The target was a HEAT repeat domain-containing protein from Azospirillum argentinense: METLIRLLQTDLSAEDAAEVPAVIKDVSQDNERTAAAAVRLRGMLSKLGKPAHDVAIKVISDIASATAKKFLGL

The starting binder was a nanobody (VHH) of 121 residues: EVQLVESGGGLVQPGGSLRLSCAASGSISGIFVMAWYRQAPGKGRELVAGILDTGYTFYADSVKGRFTISRDNAKNTLYLQMNSLRPEDTAVYYCAFIKINPELLSYTTYWGQGTLVTVSS

Predicted structure:
Amino acid sequence: METLIRLLQTDLSAEDAAEVPAVIKDVSQDNERTAAAAVRLRGMLSKLGKPAHDVAIKVISDIASATAKKFLGL
Amino acid sequence: EVQLVESGGGLVQPGGSLRLSCAASGSISGIFVMAWYRQAPGKGRELVAGILDTGYTFYADSVKGRFTISRDNAKNTLYLQMNSLRPEDTAVYYCAFIKINPELLSYTTYWGQGTLVTVSS
Repeated sequence: METLIRLLQTDLSAEDAAEVPAVIKDVSQDNERTAAAAVRLRGMLSKLGKPAHDVAIKVISDIASATAKKFLGL
Repeated sequence: EVQLVESGGGLVQPGGSLRLSCAASGSISGIFVMAWYRQAPGKGRELVAGILDTGYTFYADSVKGRFTISRDNAKNTLYLQMNSLRPEDTAVYYCAFIKINPELLSYTTYWGQGTLVTVSS
């Protein structure tokens, strides 16, 4: 998942980029933070150009919990 | 800095198979994604399949179970095995290399020239 993390970190501020590992962890788990993490992740995805966005979406689709998929529209 | 050359496209009947190749040269190291995209006439380019530098593979829903992506690290060559081809698979297929620079929080996308796949009776 490091590749996904690094891809999502592009075009973010250093502060926002630092959140990405935790956001991905919470999206892949089904915990009390998952819904908020999915909403946060949607914002991060919107900053990617189309080729990278398509890749990120497919990888996230494979790893995300059912709860996270609901909030991501997957 | 990275050059990509696709080959293996052609005309095939429905139900047939083709194997696409993408030879990569240049700086092929670090954190990256290699992928196949396709573009049908009058449509946008869509992701078909990809592989991360770690070996993790992923597929568009429309090709899952029919297409297999693989990579020969020694030759820096990406492959797409396409089985059970359908007329809707007709498109120009492009190889893409997305190189991530984690220090700059940026990425660069390199594209090949494309190879035409036609699935028709």

The site was largely helical and drew on two stretches of the target. Near the N terminus, target Thr3, Arg6, Leu7, Thr10 and Asp11 met the binder's complementarity-determining regions (CDRs). Farther along, target Pro51, Val55 and Val59 offered a nonpolar surface bordered by the charged Asp54, Lys58 and Asp62, and this stretch met both CDR and framework residues. Numbering is sequential along each chain and follows no antibody scheme. All structures and outcomes described here were computed, and no binding was measured.

Each trial was made from, and compared with, the parent sequence, meaning the best design up to that point. Substitutions always refer to the binder.

In trial 1, Ser106Gly was predicted to diminish binding greatly. The CDR3 serine had only grazed target Thr10, yet the variant could not be placed reliably on the target. So slight a contact did not explain the loss. Glycine allows the backbone more freedom, and it may have loosened the loop where the neighboring binder Leu105 formed a hydrogen bond with target Asp11.

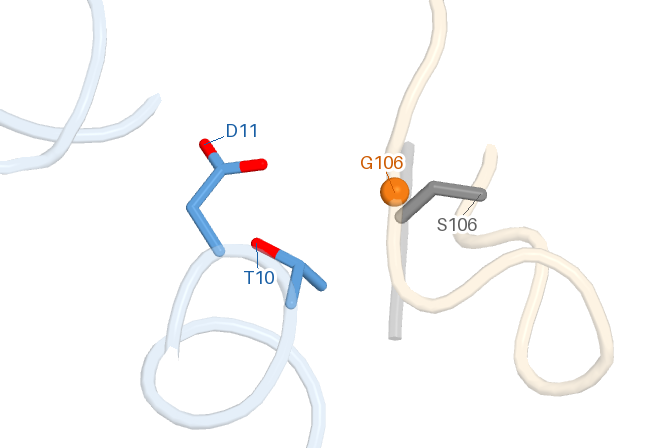
Ser106Gly near target Thr10 and Asp11, with the old side chain in gray, the new residue in orange and target residues in blue. The close-ups each come from a single predicted structure, whose polar contacts are dashed; only those that persist from model to model count as bonds in the text.

Trial 2, Phe32Tyr + Leu105Gly, diminished predicted binding. In CDR1, tyrosine brushed target Thr3 as phenylalanine had. In CDR3, Gly105 retained the hydrogen bond to target Asp11, which joined two backbones and required no side chain. Binder Leu47 even gained packing against target Val55. The contacts thus gave no clear cause, and although glycine may have made the loop more flexible, neither substitution was tested alone.

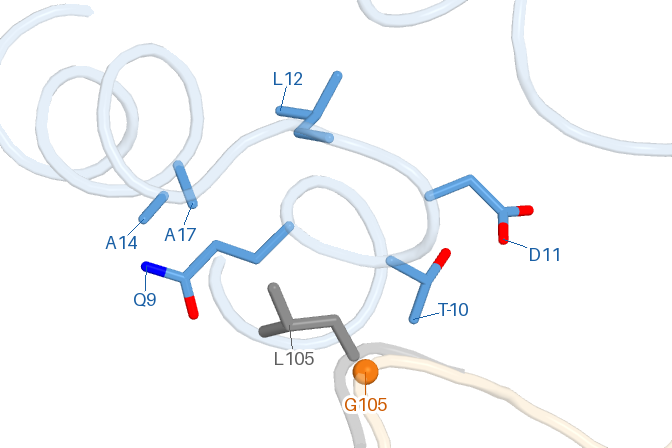
Leu105Gly beside target Thr10, Asp11, Leu12, Ala14 and Ala17.

Tyr59Gln + Leu104Arg + Thr109Ser, in trial 3, left predicted binding about the same. Position 59 in CDR2 bonded to target Lys58 through its own backbone, so glutamine could keep the interaction. In CDR3, neither leucine nor arginine at 104 made a lasting contact, and Ser109 only just reached target Pro51. Elsewhere, binder Leu105 gained packing against target Ala17, while binder Tyr56 lost its packing against target Asp62. The substitutions appeared to be tolerated, but they were not carried forward.

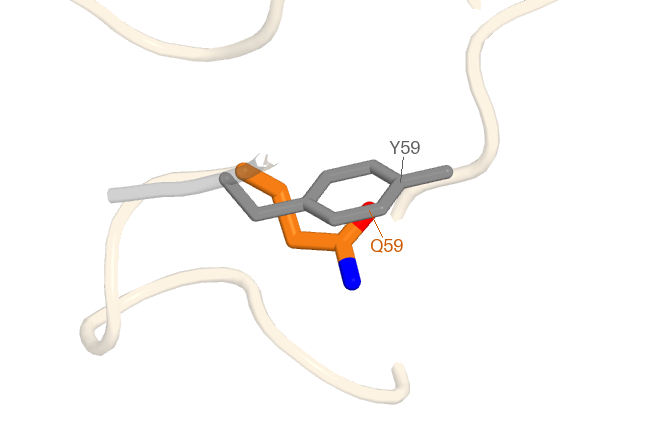
Tyr59Gln, with no target residue near enough to be drawn.

Trial 4 introduced Asp53Phe + Tyr56Glu, and predicted binding diminished sharply. In the parent's CDR2, Asp53 had formed a hydrogen bond with target Thr3, while Tyr56 had lain against target Val59 and Asp62 and formed a hydrogen bond with the latter. The variant gave no dependable complex. Phenylalanine could not replace the aspartate's hydrogen bond, and glutamate would have brought a negative charge near target Asp62. Either change could have been responsible.

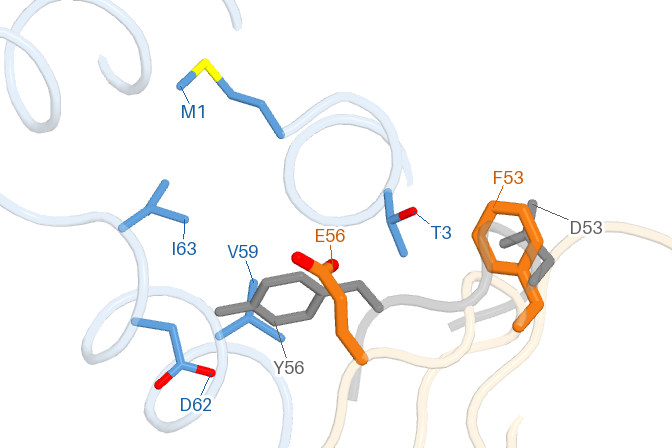
Asp53Phe + Tyr56Glu with target Met1, Thr3, Val59, Asp62 and Ile63.

Tyr56Leu, made alone in trial 5, was predicted to diminish binding greatly. The binder's position on the target again became uncertain. Leucine is nonpolar and might have been expected to suit target Val59, but it lacks the reach and flat ring of tyrosine, as well as the hydroxyl that could bond to target Asp62. This single substitution suggested that hydrophobicity alone was insufficient at position 56.

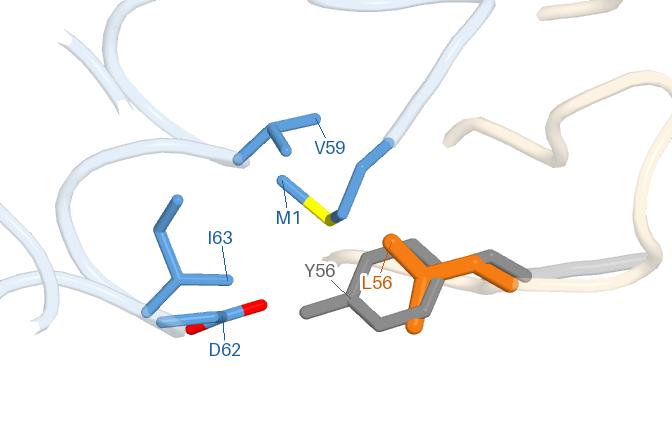
Tyr56Leu with target Met1, Val59, Asp62 and Ile63.

In trial 6, Tyr56His + Phe58Ser diminished predicted binding by a large margin. No reliable arrangement of the two chains emerged. Phe58, also in CDR2, had covered target Val55, Lys58 and Val59, a surface that suits a ring because even lysine has a long hydrocarbon stem. Serine could cover little of it, and histidine offered a smaller, more polar ring at 56. The separate costs remained unknown.

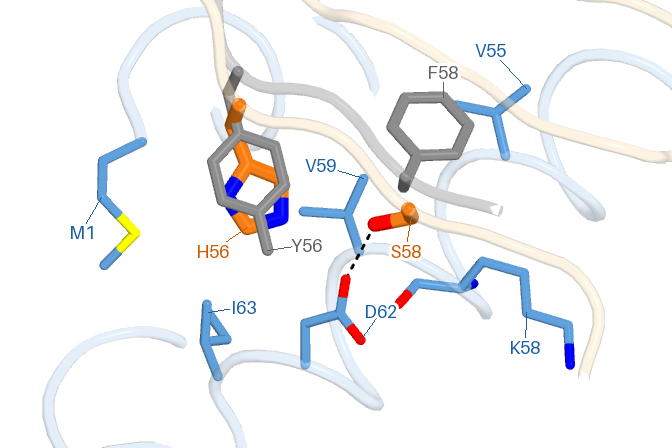
Tyr56His + Phe58Ser facing target Val55, Lys58, Val59 and Asp62.

Trial 7 combined Leu52Ser + Ile98Val + Pro102Glu, which together were predicted to diminish binding severely. Leu52 in CDR2 had rested against target Thr3, and in CDR3, Ile98 had met target Pro51 and Pro102 had met target Arg6. The variant's contacts could not be assigned with confidence. Reduced nonpolar packing and the loss of proline's backbone restraint were plausible causes. Any attraction between the new glutamate and target Arg6 was evidently too little to compensate.

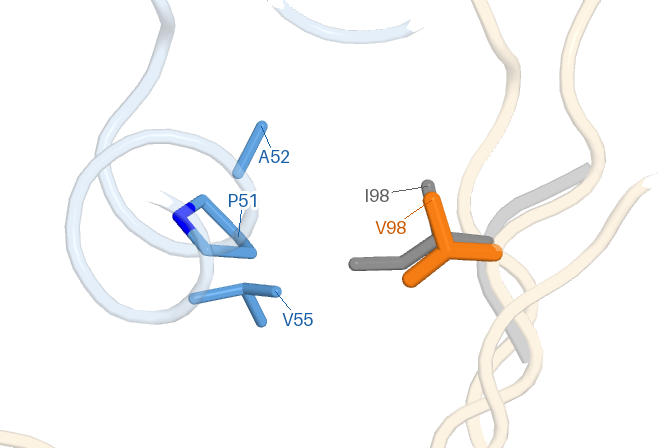
Ile98Val near target Pro51, Ala52 and Val55, with the variant laid onto the parent's pose.

In trial 8, Tyr107Ser + Thr109Ser was predicted to boost binding. Tyr107 in CDR3 had packed against target Leu7, Thr10 and Ala52 and formed a hydrogen bond with the backbone of target Gly49, whereas Ser107 merely grazed Thr10. Ser109, however, settled against target Pro51, where threonine had made no lasting contact. Binder framework residue Tyr37 gained packing and a hydrogen bond with target Asp54, and binder Leu105 came against target Ala17.

Removing a bulky ring may have let the rest of the surface seat better. Thr109Ser had brought no net gain in trial 3, but it had different companions there, so neither substitution could take sole credit. The double variant became the parent sequence.

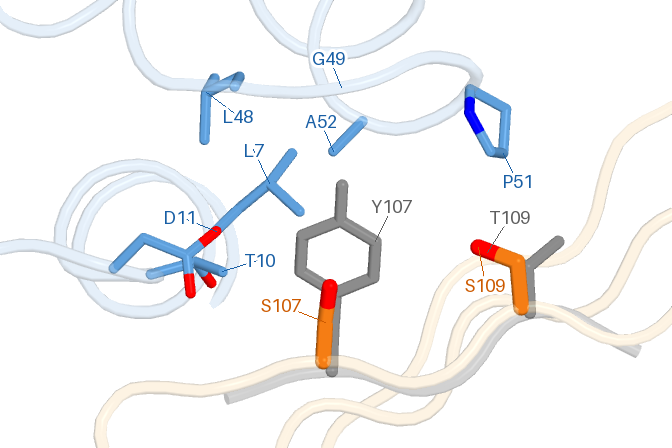
Tyr107Ser + Thr109Ser among target Leu7, Thr10, Gly49, Pro51 and Ala52.

Phe32Arg + Leu52Phe + Phe58Glu followed in trial 9 and greatly diminished predicted binding. The parent's Phe32 had brushed target Thr3, Leu52 had packed against it, and Phe58 had spanned target Val55, Lys58 and Val59. No trustworthy complex was obtained for the variant. Although glutamate can pair with lysine, it would have been a poor cover for the two valines. The added bulk at 52 or charge at 32 may also have contributed.

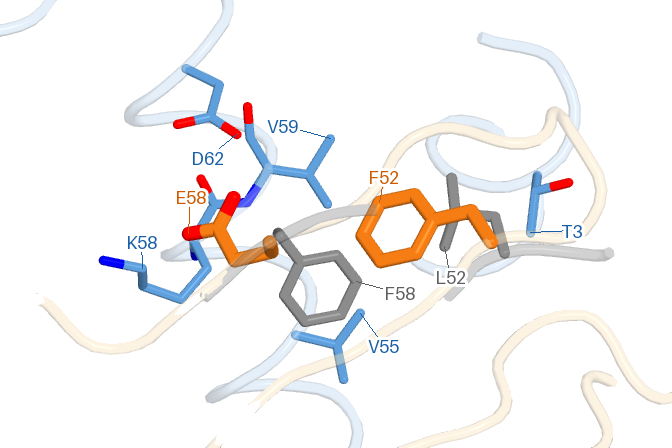
Leu52Phe + Phe58Glu near target Thr3, Val55, Lys58 and Val59, with the variant laid onto the parent's pose.

Trial 10, Phe58Met + Pro102Glu, was predicted to diminish binding markedly. It replaced the ring over target Val55, Lys58 and Val59 and the proline against target Arg6, leaving the binder without a well-defined placement. Methionine is nonpolar but flexible, so both substitutions exchanged a rigid shape for a mobile one. Pro102Glu had also been present in trial 7, which cast suspicion on it without isolating its effect.

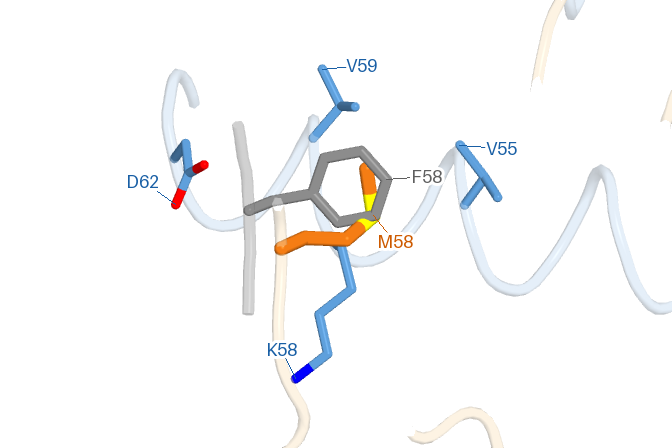
Phe58Met with target Val55, Lys58, Val59 and Asp62.

The single substitution of trial 11, Thr54Val, boosted predicted binding. This CDR2 threonine had lightly touched target Thr3, while valine made no persistent contact. The gains lay elsewhere: binder Leu52 packed against target Val59, binder Tyr56 against target Met1, and binder Ala96 against target Pro51, although binder Ile31 lost its packing with target Thr3. Exchanging a hydroxyl for a methyl group probably acted indirectly, by adjusting how the loop sat. Val54 joined the two serines in the parent sequence.

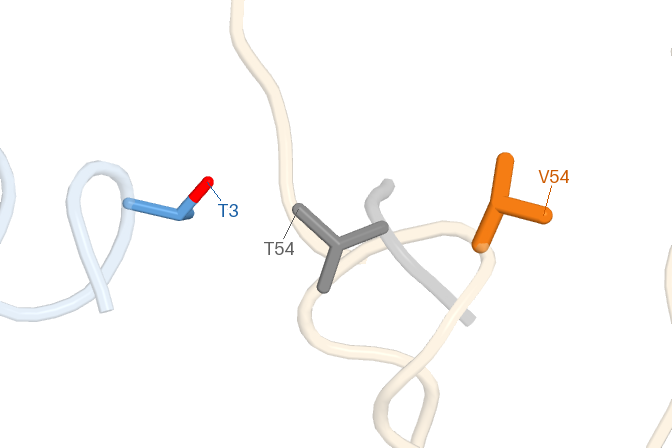
Thr54Val beside target Thr3.

In trial 12, Ala96Leu was predicted to diminish binding greatly. At the base of CDR3, leucine packed against target Pro51, as alanine had. Binder Tyr37, however, lost its packing with target Lys50 and Pro51 and its hydrogen bond to the Pro51 backbone. In this parent, the larger side chain seemed to keep its own contact at the expense of a neighbor's.

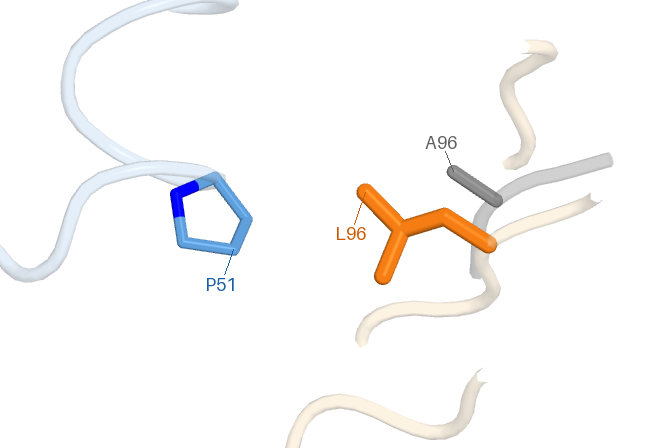
Ala96Leu beside target Pro51.

With Val54Thr + Glu103Asp + Leu105Pro, in trial 13, predicted binding diminished steeply. Neither Val54 nor Glu103 had held a steady contact, but Leu105 had packed against target Ala17 and shared a backbone hydrogen bond with target Asp11. The variant could not be positioned with confidence. Proline restricts the backbone and has no amide hydrogen, so it may have disrupted that pairing. The trial also reversed the favorable Thr54Val substitution, so proline could not be blamed alone.

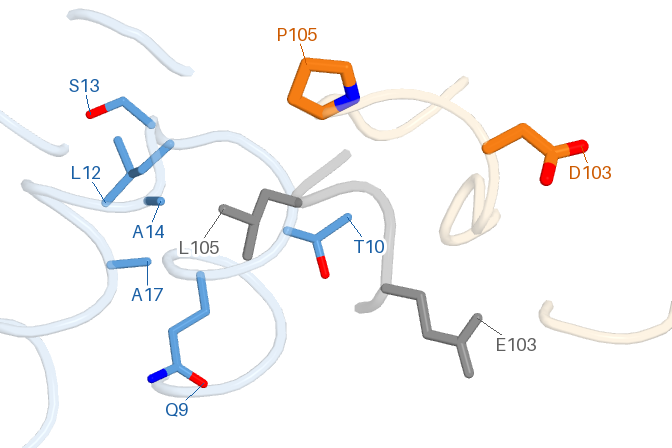
Glu103Asp + Leu105Pro near target Gln9, Thr10, Leu12, Ser13, Ala14 and Ala17.

Trial 14 made Val33Gly + Ala96Thr and was predicted to diminish binding substantially. Glycine in CDR1 gave up the valine's packing against target Val55, and Thr96 only skimmed target Pro51. Binder Tyr37 lost its hydrogen bond to the Pro51 backbone, and binder Leu52 lost its packing with target Thr3 and Val59. Binder Phe32 gained contacts with target Thr3, Arg6 and Leu7, but these apparently could not make up for a poorer fit along the nonpolar surface.

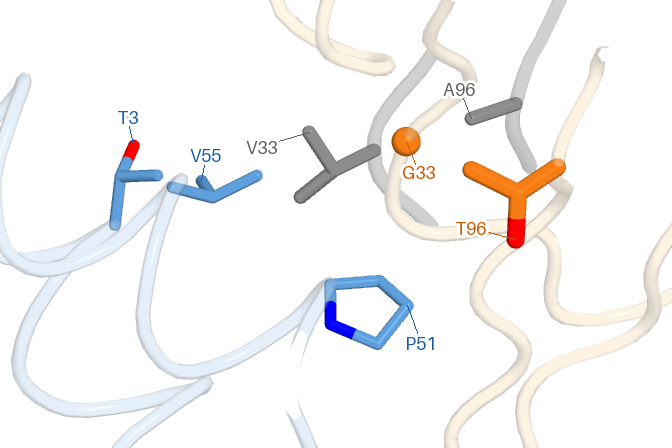
Val33Gly + Ala96Thr with target Thr3, Pro51 and Val55.

Trial 15 made Ile31Pro + Ala96Leu + Glu103Arg, a combination predicted to boost binding. Ile31 in CDR1 had been in faint contact with target Thr3 and Arg6, whereas Pro31 made no lasting contact, and position 103 made none before or after. Leu96 packed against target Pro51, and binder Tyr37 lost the same interactions as in trial 12.

Those losses therefore could not by themselves decide the outcome, and the contacts did not explain the reversal. Proline may have stiffened CDR1, or arginine may have improved the charge balance near the target's acidic Asp11, but neither was isolated. A substitution that was unfavorable alone had become part of a favorable set, and all three entered the parent sequence.

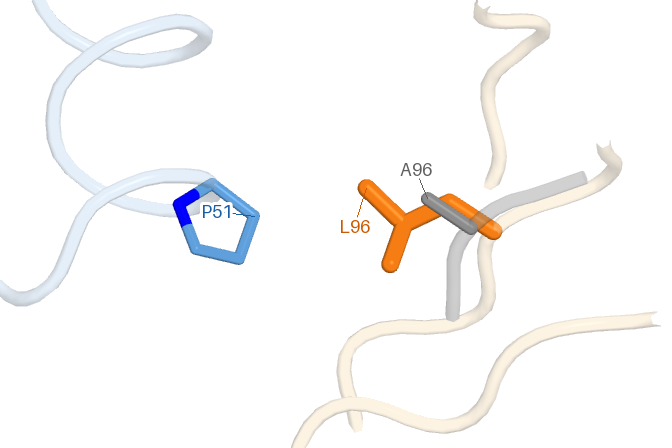
Ala96Leu, shown with target Pro51.

In trial 16, Phe32Met + Leu52Tyr greatly diminished predicted binding. Met32 lost the light contact with target Thr3, and the binder shifted on the target. Where Leu52 had packed against target Thr3, Tyr52 lay against target Arg42 and Phe71 and formed a hydrogen bond with the Phe71 backbone. Binder Tyr56 lost its packing with target Val59, and binder Ser107 lost a hydrogen bond it had by then formed with target Thr10. Tyrosine may have been too large for the original position, although the change at 32 could also have mattered.

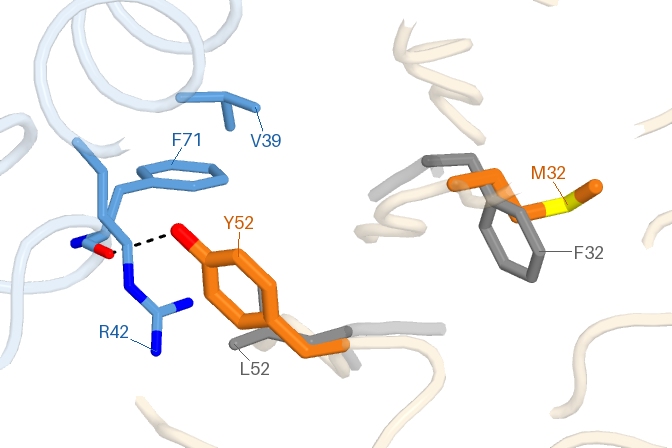
Phe32Met + Leu52Tyr near target Val39, Arg42 and Phe71, with the parent binder laid onto the new pose.

The best design overall was that of trial 15. It carried Ile31Pro + Thr54Val + Ala96Leu + Glu103Arg + Tyr107Ser + Thr109Ser and was predicted to bind far better than the starting nanobody, through a confidently modelled interface.

Its sequence was: EVQLVESGGGLVQPGGSLRLSCAASGSISGPFVMAWYRQAPGKGRELVAGILDVGYTFYADSVKGRFTISRDNAKNTLYLQMNSLRPEDTAVYYCLFIKINPRLLSSTSYWGQGTLVTVSS

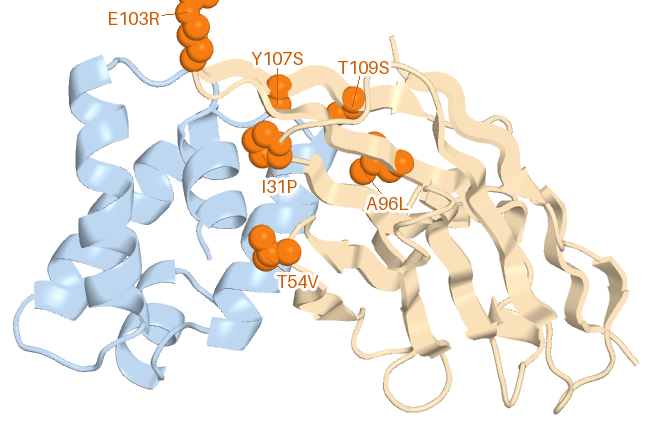
The final complex, with the target in pale blue, the binder in pale orange and side chains that differ from the start as orange spheres.

Taken together, the predictions favored a binder that covered the target's nonpolar surface with closely fitting side chains. In CDR2, this meant aromatic Tyr56 against target Met1 and Val59, aromatic Phe58 across target Val55, Lys58 and Val59, and medium-sized, aliphatic Leu52 against target Thr3. Of these, only Tyr56 was tested alone. Binder Val33 met target Val55, binder Leu96, Ile98 and Trp111 surrounded target Pro51, and binder Ile100 and Pro102 lay along target Arg6.

The favored polar contacts were hydrogen bonds from binder Asp53, Tyr37 and Ser107 to target Thr3, Asp54 and Thr10, respectively, and a salt bridge from binder Asp61 to target Lys58. The backbones of binder residues 59 and 105 bonded to target Lys58 and Asp11. The predictions also preferred small serines at 107 and 109 as a pair and valine at 54, but favored leucine at 96 only in the company of Pro31 and Arg103. They disfavored glycine at 106 and leucine at 56, along with combinations that removed the ring at 58, placed glutamate at 56 or 102, made position 52 small or aromatic, or introduced glycine at 33 or glycine or proline at 105.